User: What is the target?

Expert: It is a bacterial DUF3237 domain-containing protein, possibly just one domain of it. The site spans several strands and neighbouring loops, mixing nonpolar and acidic side chains. All structures and outcomes here are computed, not measured.

User: The target sequence is: MALGELINEETGTITGVRVLPATAEGANYEVCLRAEGSLRGSNYVTNWTYTQVERKDGTIYGHGDGVCKTECGQTLYLKGAGAAKAVTEDGVVYYKVINHWYTESEKFADLNGAAMAGDYDVNADGTTIAKMWILE

The starting template, a 77-residue minibinder, is: MTPKQLIFLFRFAVAGEDSDALLKVLKQYGDGLTIEDILKELKKRYKKAKKKGNKKLAKVLKKMYKMFKKIEKKQSS

This is the structural model for those sequences.
């Protein structure tokens, strides 16, 4: 298994955080993200909702769902999960993530069944950067 | 949760100026930490952010400090 081509890059902003009931693992909250990027030359907006669990040792697990809408009128669905070490001194969370697409779009149908791995960085001010590679 | 970890959670309530959200987070995850404990940690982190030239973080921390000071004042009146 290897990283293939860089498939998408995006920047975004955390638009909301809600406190959820704590879990056995630790603190639990829901995070909303709006991100913009490019997929094979098409600009897009993706909206994610994901849960984030922060454990007592500071480690973080998150998982959720996204809807991506391209400028060219296509809709793609995302499922993703990731893990991170404790928030840094600069207030940054460095996730490593695995995402999967699903779409009824003929233009992007080859993404169905593909897995992506990447970086998802959440800055102190709530801005985000992500880069994703196809796993081969 | 430590004061450092809590500051991460507070950041987004600060953008909305939602004092009730700040108090909810502190009550639910603070493990008995007081507003005074949070204010001390905010000063520490503000100084570090300014020293590193992290203006975005420093601005968020300063706004958060002001919000907690207002809450502290209301509770003492």
């Amino acid at each position: 298994m290897a990283l293939g081509e860089l498939i998408n890059e995006e920047t975004g902003t955390i638009t909301g955080v809600r406190v959820l009931p704590a879990t056995a693992e630790g603190a639990n909250y829901e995070v909303c993200l709006r991100a913009e990027g490019s997929l094979r030359g098409s600009n897009y907006v993706t909206n994610w909702t994901y849960t984030q669990v922060e454990r007592k040792d500071g480690t973080i697990y998150g998982h959720g769902d996204g809807v991506c809408k391209t400028e060219c009128g296509q809709t793609l669905y995302l499922k993703g999960a990731g893990a991170a070490k404790a928030v840094t001194e600069d207030g940054v969370v460095y996730y490593k993530v695995i995402n999967h697409w699903y779409t009824e779009s003929e233009k992007f149908a080859d993404l169905n069944g593909a897995a992506m791995a990447g970086d998802y960085d959440v800055n102190a001010d709530g801005t985000t950067i992500a880069k994703m590679w196809i796993l081969e | 949760m430590t004061p450092k970890q809590l500051i991460f959670l507070f950041r987004f309530a600060v953008a909305g100026e939602d004092s009730d959200a700040l108090l909810k987070v502190l009550k639910q995850y603070g493990d008995g930490l007081t507003i005074e404990d949070i204010l001390k940690e905010l000063k520490k982190r503000y100084k570090k952010a300014k020293k590193k030239g992290n203006k975005k973080l420093a601005k968020v921390l300063k706004k958060m400090y002001k919000m907690f000071k207002k809450i502290e004042k209301k509770q003492s009146s």

Does F12Q+K52G render the binder less effective at binding the target?

Expert: No, it is predicted to be equally effective. The substitutions remove a ring from binder helix 1 and a charge from helix 3. Neither design docks reliably, so contacts offer no explanation.

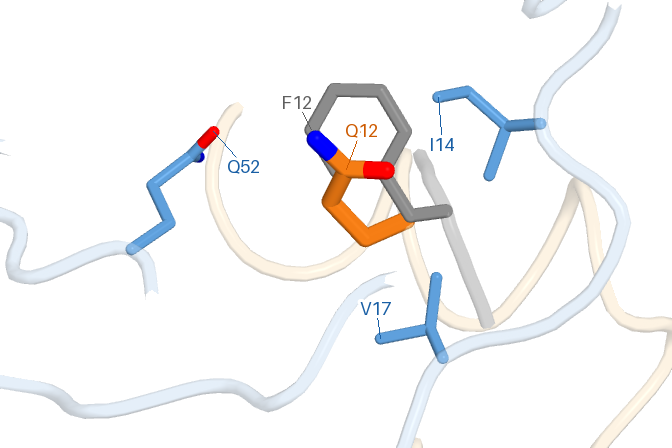
F12Q near target Ile14, Val17 and Gln52, with the old binder overlaid on the new pose (old side chain gray, new orange, target blue). Throughout, dashed lines are the polar contacts of just the one model drawn; the text counts only contacts that most of the models share.

User: Does the K52R+L57Q variant bind less well than the template?

Expert: No, just as well in the predictions. Binder Arg52 forms a salt bridge with target Asp90, and Gln57 in helix 4 rests against that same aspartate. These contacts bring no clear gain over the uncertainly placed template, which stays.

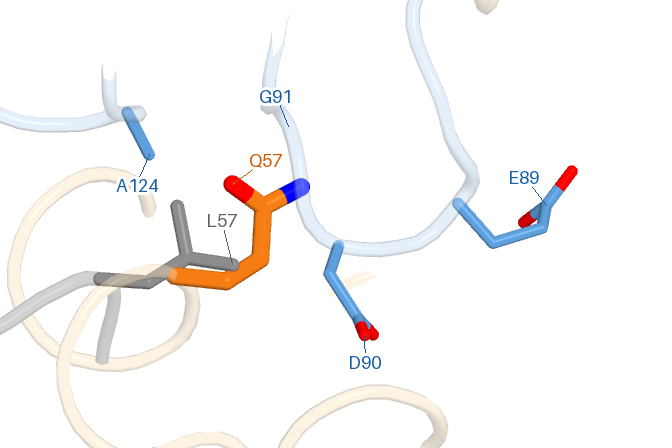
L57Q beside target Glu89, Asp90, Gly91 and Ala124.

User: I'm curious whether F12L+Q28R leaves the target bound more firmly.

Expert: No, just as firmly, as modelled. With a smaller hydrophobe in helix 1 and an added charge in helix 2, the binder still has no dependable placement.

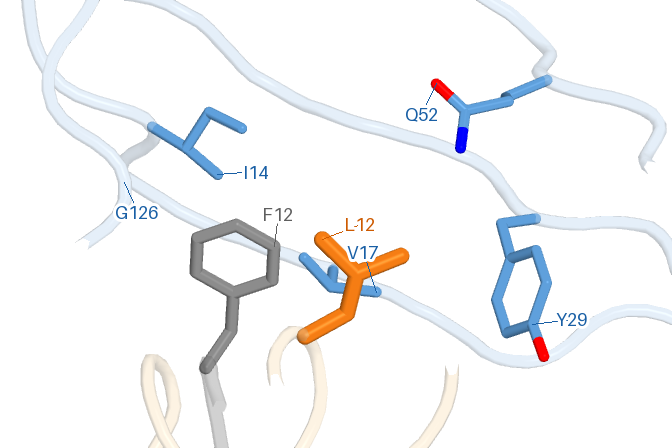
F12L near target Ile14, Val17, Tyr29 and Gln52.

User: Does Q28E+K56R show enhanced affinity?

Expert: No, predicted affinity is comparable. Binder Glu28 only grazes target Ala22. Binder Arg56 lies against target Asn123 and Asp125, pairs with the latter's charge and hydrogen-bonds to Thr127, yet the template stays.

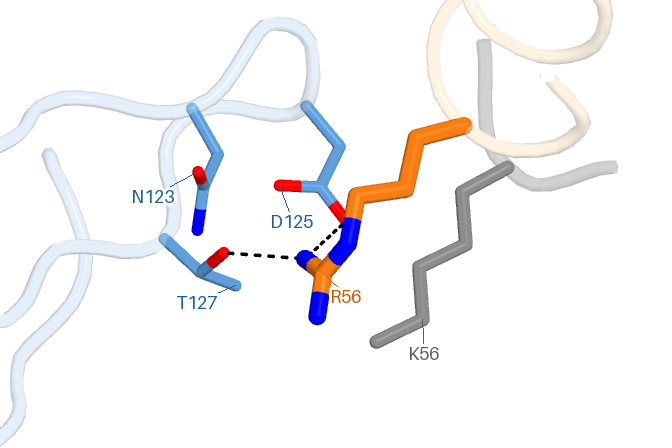
K56R beside target Asn123, Asp125 and Thr127.

User: Does F12D+K24F make the binder less effective?

Expert: Yes, less effective in the predictions. Helix 1 trades a ring for an acid, and helix 2 a charge for a ring. Without a trustworthy pose for either design, the cause is unclear.

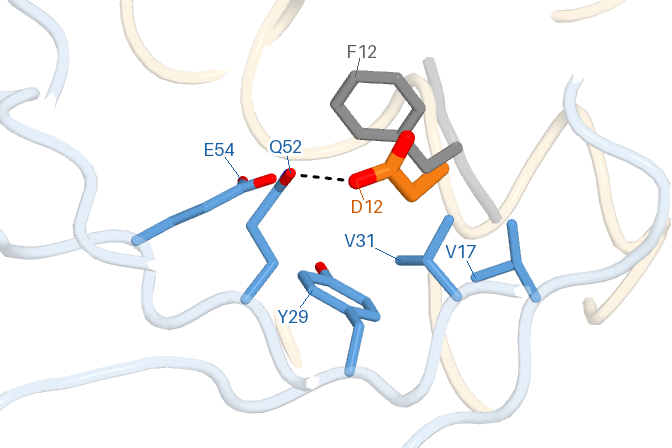
F12D near target Val17, Tyr29 and Glu54, with the old binder overlaid on the new pose.

User: Does K4E+F8W bind less well?

Expert: No, it is expected to bind just as well. In helix 1, binder Trp8 covers target Val87 and Gly91, while Glu4 finds no lasting partner. The starting sequence remains the template.

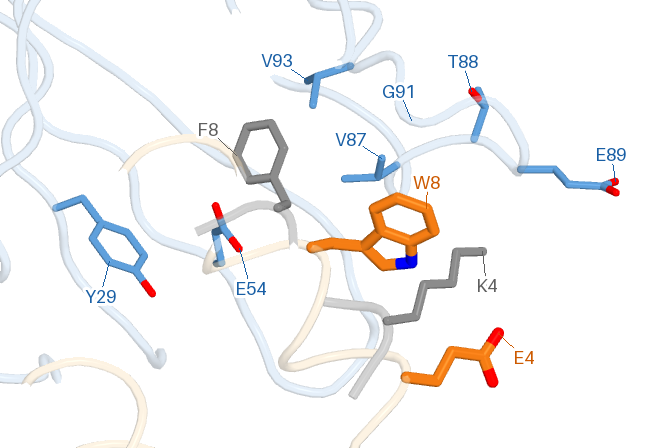
F8W+K4E near target Val87, Glu89, Gly91 and Val93.

User: Does R45L+N54F leave the target bound more firmly?

Expert: Yes, far more firmly, by prediction. Where the pose was uncertain, Phe54 in a binder loop now lies against target Glu89 and Asp90, perhaps covering their nonpolar stems. Leu45 in helix 3 makes no consistent target contact but might stabilize the fold. Neither can be credited alone, and both enter the template.

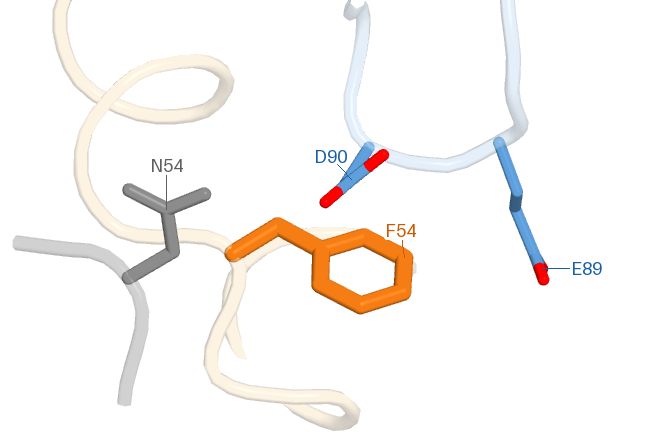
N54F beside target Glu89 and Asp90.

User: Does L9F+Y29F enhance affinity over this new template?

Expert: No, predicted affinity is diminished. Binder Phe9 keeps leucine's contacts with target Ala27, Tyr29 and Glu54, adding a backbone hydrogen bond to that tyrosine. Binder Phe29 still meets target Ala22 and Ala27. However, binder Phe12 loses target Tyr29, suggesting an unfavorable shift in packing.

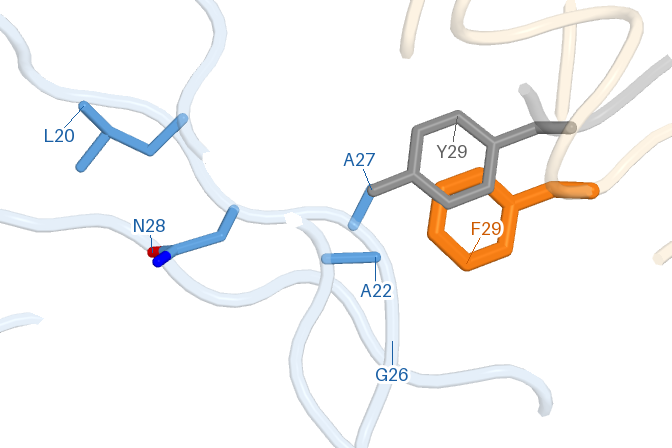
Y29F beside target Leu20, Ala22 and Ala27.

User: Does F12W+V25I render the binder less effective?

Expert: No, equally effective, as computed. Binder Trp12 retains target Val17 and Tyr29 and also reaches Ile14 and Val122. Binder Ile25 settles against target Val19, which valine only brushed. The extra nonpolar contact earns no clear benefit, so the template stays.

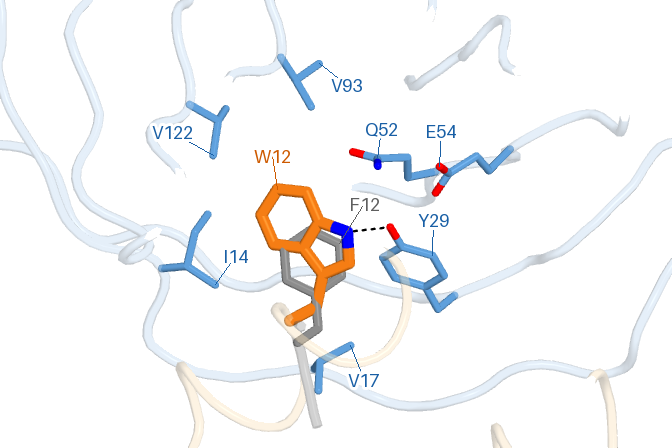
F12W among target Ile14, Val17, Tyr29 and Val122.

User: Does Q5E+V25L bind less well?

Expert: Yes, less well in the predictions. Binder Gln5 hydrogen-bonds to the backbone of target Lys56, whereas glutamate, lacking a side-chain donor, holds no stable contact. Binder Leu25 gains packing on target Val19, and Arg11 on Ala124, but binder Leu9, Phe12 and Tyr29 each lose a partner. Either substitution could be responsible.

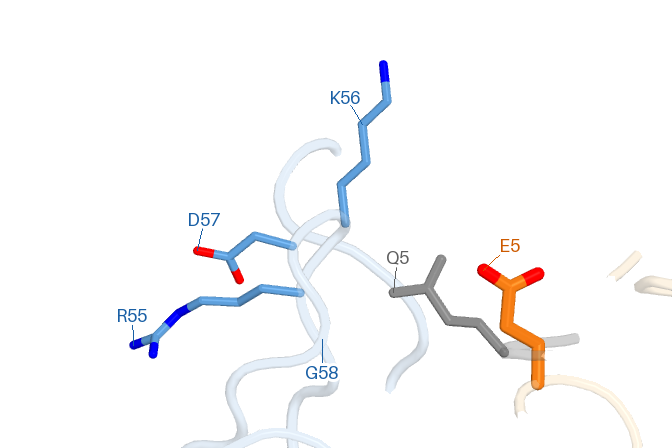
Q5E near target Arg55, Lys56 and Asp57.

User: I'd appreciate your insight on whether F12L+G16A leaves the target bound more firmly.

Expert: Yes, the prediction is far firmer binding. Binder Leu12 keeps phenylalanine's partners, target Val17 and Tyr29. Binder Ala16 touches target Gly16 and Val17, where glycine had no regular contact, and binder Lys24 gains a hydrogen bond to target Val19's backbone. Alanine may fill a small gap and steady helix 1, though its contribution isn't isolated. Both substitutions join the template.

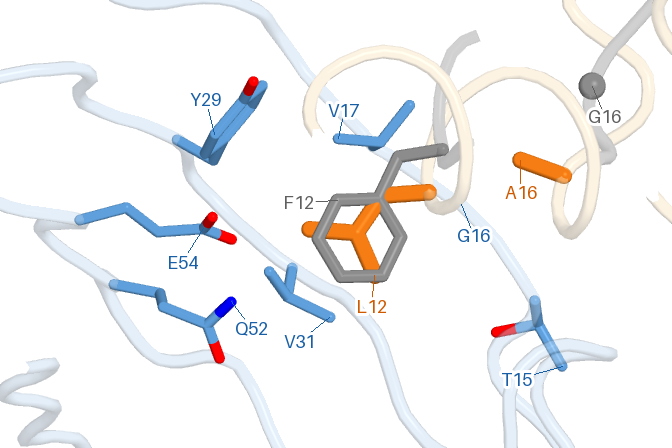
F12L+G16A beside target Gly16, Val17 and Tyr29.

User: Does L9M+L57F show enhanced affinity over that template?

Expert: No, modelled affinity is comparable. Binder Leu9 sits against target Ala27 and Glu54, with a backbone hydrogen bond to Tyr29; methionine merely skims all three. Binder Phe57 adds target Gly91 to Asp90 and Ala124, and Phe8 gains Glu89, but binder Ala16 loses Val17. Gains and losses may cancel.

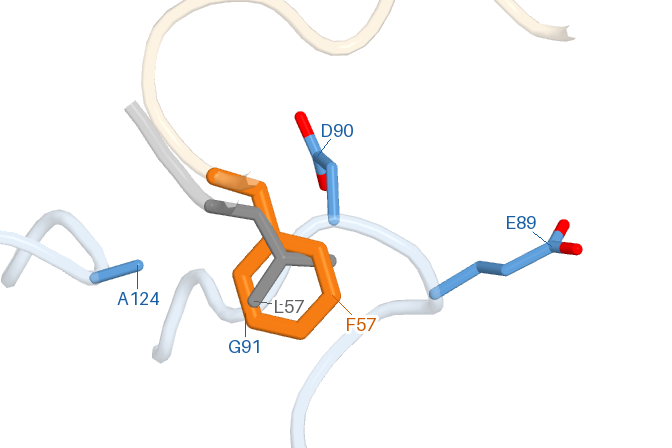
L57F beside target Asp90, Gly91 and Ala124.

User: Does L9M+R11Q make the binder less effective?

Expert: Yes, it is predicted to be less effective. Binder Arg11's salt bridge with target Glu54 disappears; Gln11 instead contacts Ala124 and hydrogen-bonds to Gly91's backbone. Binder Met9 rests on target Ala27 and Tyr29, Phe8 shifts partners, and Lys24 loses its hydrogen bond. Since the previous design tolerates Met9, the missing charge is the likelier cause.

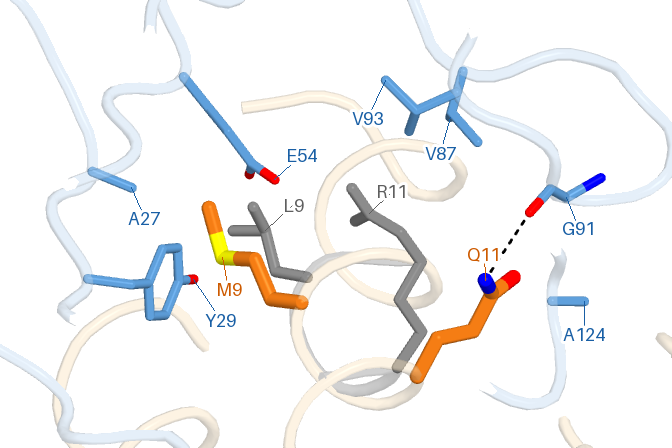
R11Q+L9M near target Ala27, Tyr29, Glu54, Gly91 and Ala124.

User: Does L9M+K24Q bind less well?

Expert: No, just as well, as modelled. Binder Met9 again touches its partners only lightly, and Ala16 loses target Val17. Binder Gln24 stays against target Val19 without lysine's hydrogen bond, so that bond appears dispensable. The template is unchanged.

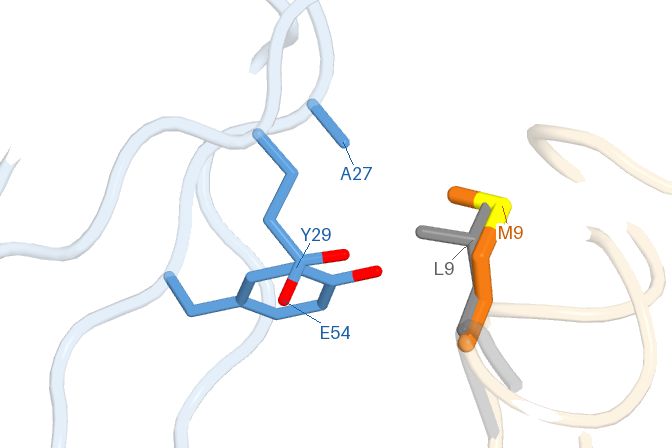
L9M beside target Ala27, Tyr29 and Glu54.

User: Does R11I+L57M leave the target held more firmly?

Expert: No, far less firmly in the predictions. Binder Ile11 touches target Ala124 but cannot pair with Glu54, while Met57 keeps target Asp90 and trades Ala124 for Gly91. Binder Phe8 loses target Gly91, and a new salt bridge from binder Lys56 to target Asp125 doesn't rescue the design. This again suggests Arg11 matters, although Met57 may contribute.

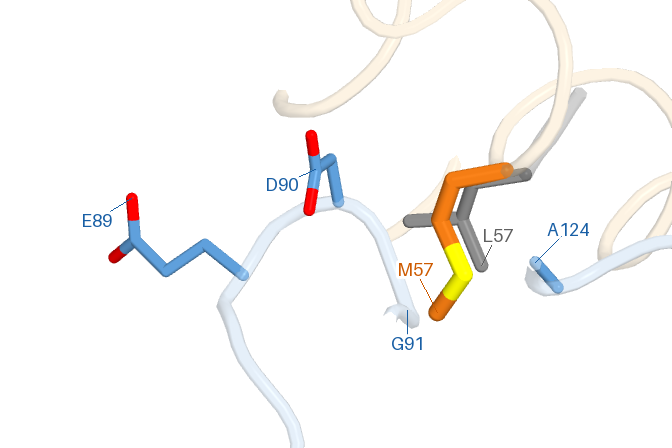
L57M beside target Asp90, Gly91 and Ala124.

User: Does K24M+V60Y enhance affinity?

Expert: No, computed affinity is greatly diminished. Binder Met24 keeps target Val19 but loses the hydrogen bond. In helix 4, binder Val60 meets target Ala124 and Asp125, whereas tyrosine retains only Ala124. Because the Gln24 design tolerates losing that bond, I suspect the ring fits this loop poorly.

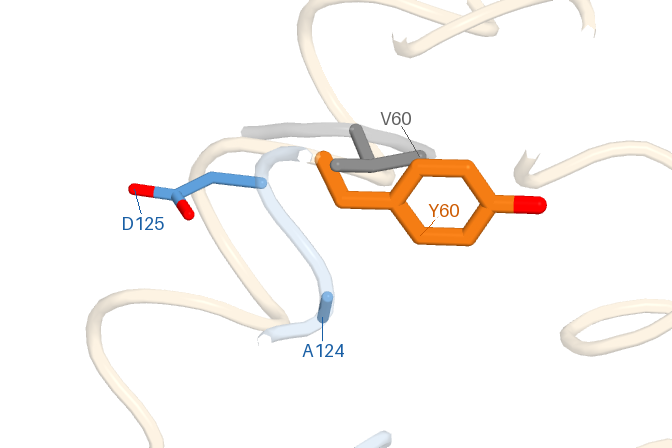
V60Y beside target Ala124 and Asp125.

User: Does F8S+Q28W render the binder less effective?

Expert: Yes, less effective, by prediction. Binder Ser8 gives up phenylalanine's packing on target Val87 and Gly91 for a hydrogen bond to Glu54. Binder Trp28 swaps a hydrogen bond to target Leu20's backbone for packing along Val19, Leu20 and Pro21. Binder Tyr29 gains hydrogen bonds while Lys24 loses one. Perhaps the gains cannot replace the Phe8 ring.

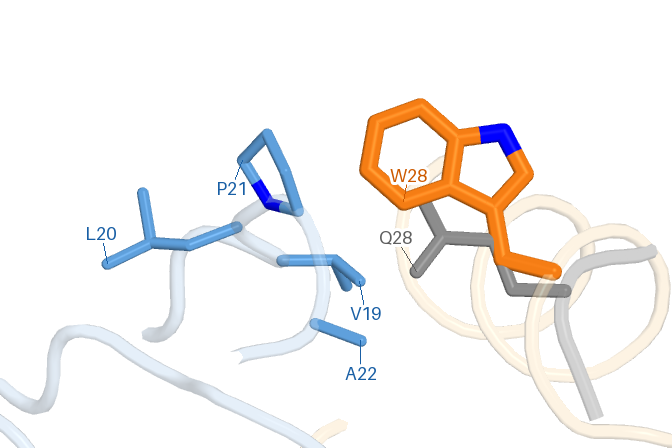
Q28W beside target Val19, Leu20, Pro21 and Ala22.

User: Does F8L+V60W bind less well?

Expert: Yes, it is predicted to bind far less well. The template's binder Phe8 and Val60 rest on two target loops, but this design has no reliable pose. A smaller residue at 8 and a bulkier one at 60 echo earlier setbacks, though their effects can't be separated.

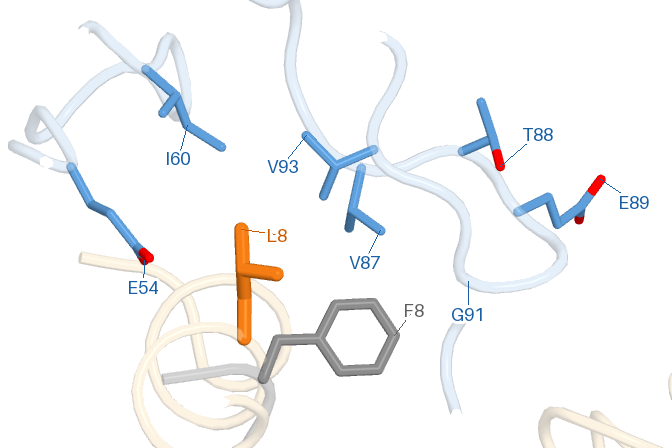
F8L near target Glu54, Val87, Gly91 and Val93.

User: Which design is best overall?

Expert: The template carrying F12L+G16A+R45L+N54F, with a confidently modelled interface and far better predicted binding than the start: MTPKQLIFLFRLAVAAEDSDALLKVLKQYGDGLTIEDILKELKKLYKKAKKKGFKKLAKVLKKMYKMFKKIEKKQSS

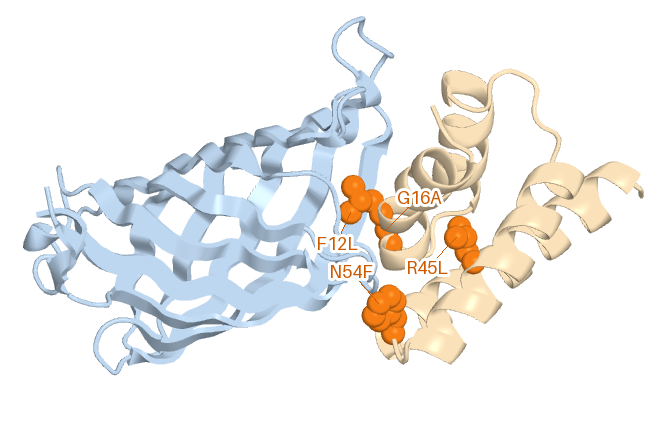
The final complex, with the target pale blue, the binder pale orange and side chains that differ from the start as orange spheres.

User: What does this target want from a binder?

Expert: The predictions favor a largely nonpolar helix 1 face: an aromatic at 8 against target Val87 and Gly91, leucine or methionine at 9, a hydrophobe at 12 over target Val17 and Tyr29, and a small alanine at 16. Binder Arg11 supplies a positive partner for target Glu54.

In helix 2, binder Lys24, Val25, Gln28 and Tyr29 follow the target from Val19 to Ala27. Binder Lys52 and Phe54 meet the acidic loop at target Glu89 and Asp90, with Leu45 accompanying them away from the interface. Binder Lys56, Leu57 and a compact Val60 cover the loop around target Ala124.

With the caution that every substitution comes in a pair, the predictions argue against removing the charge at binder position 11, shrinking Phe8 or putting a large ring at 60. Extra contacts alone do not ensure better predicted binding.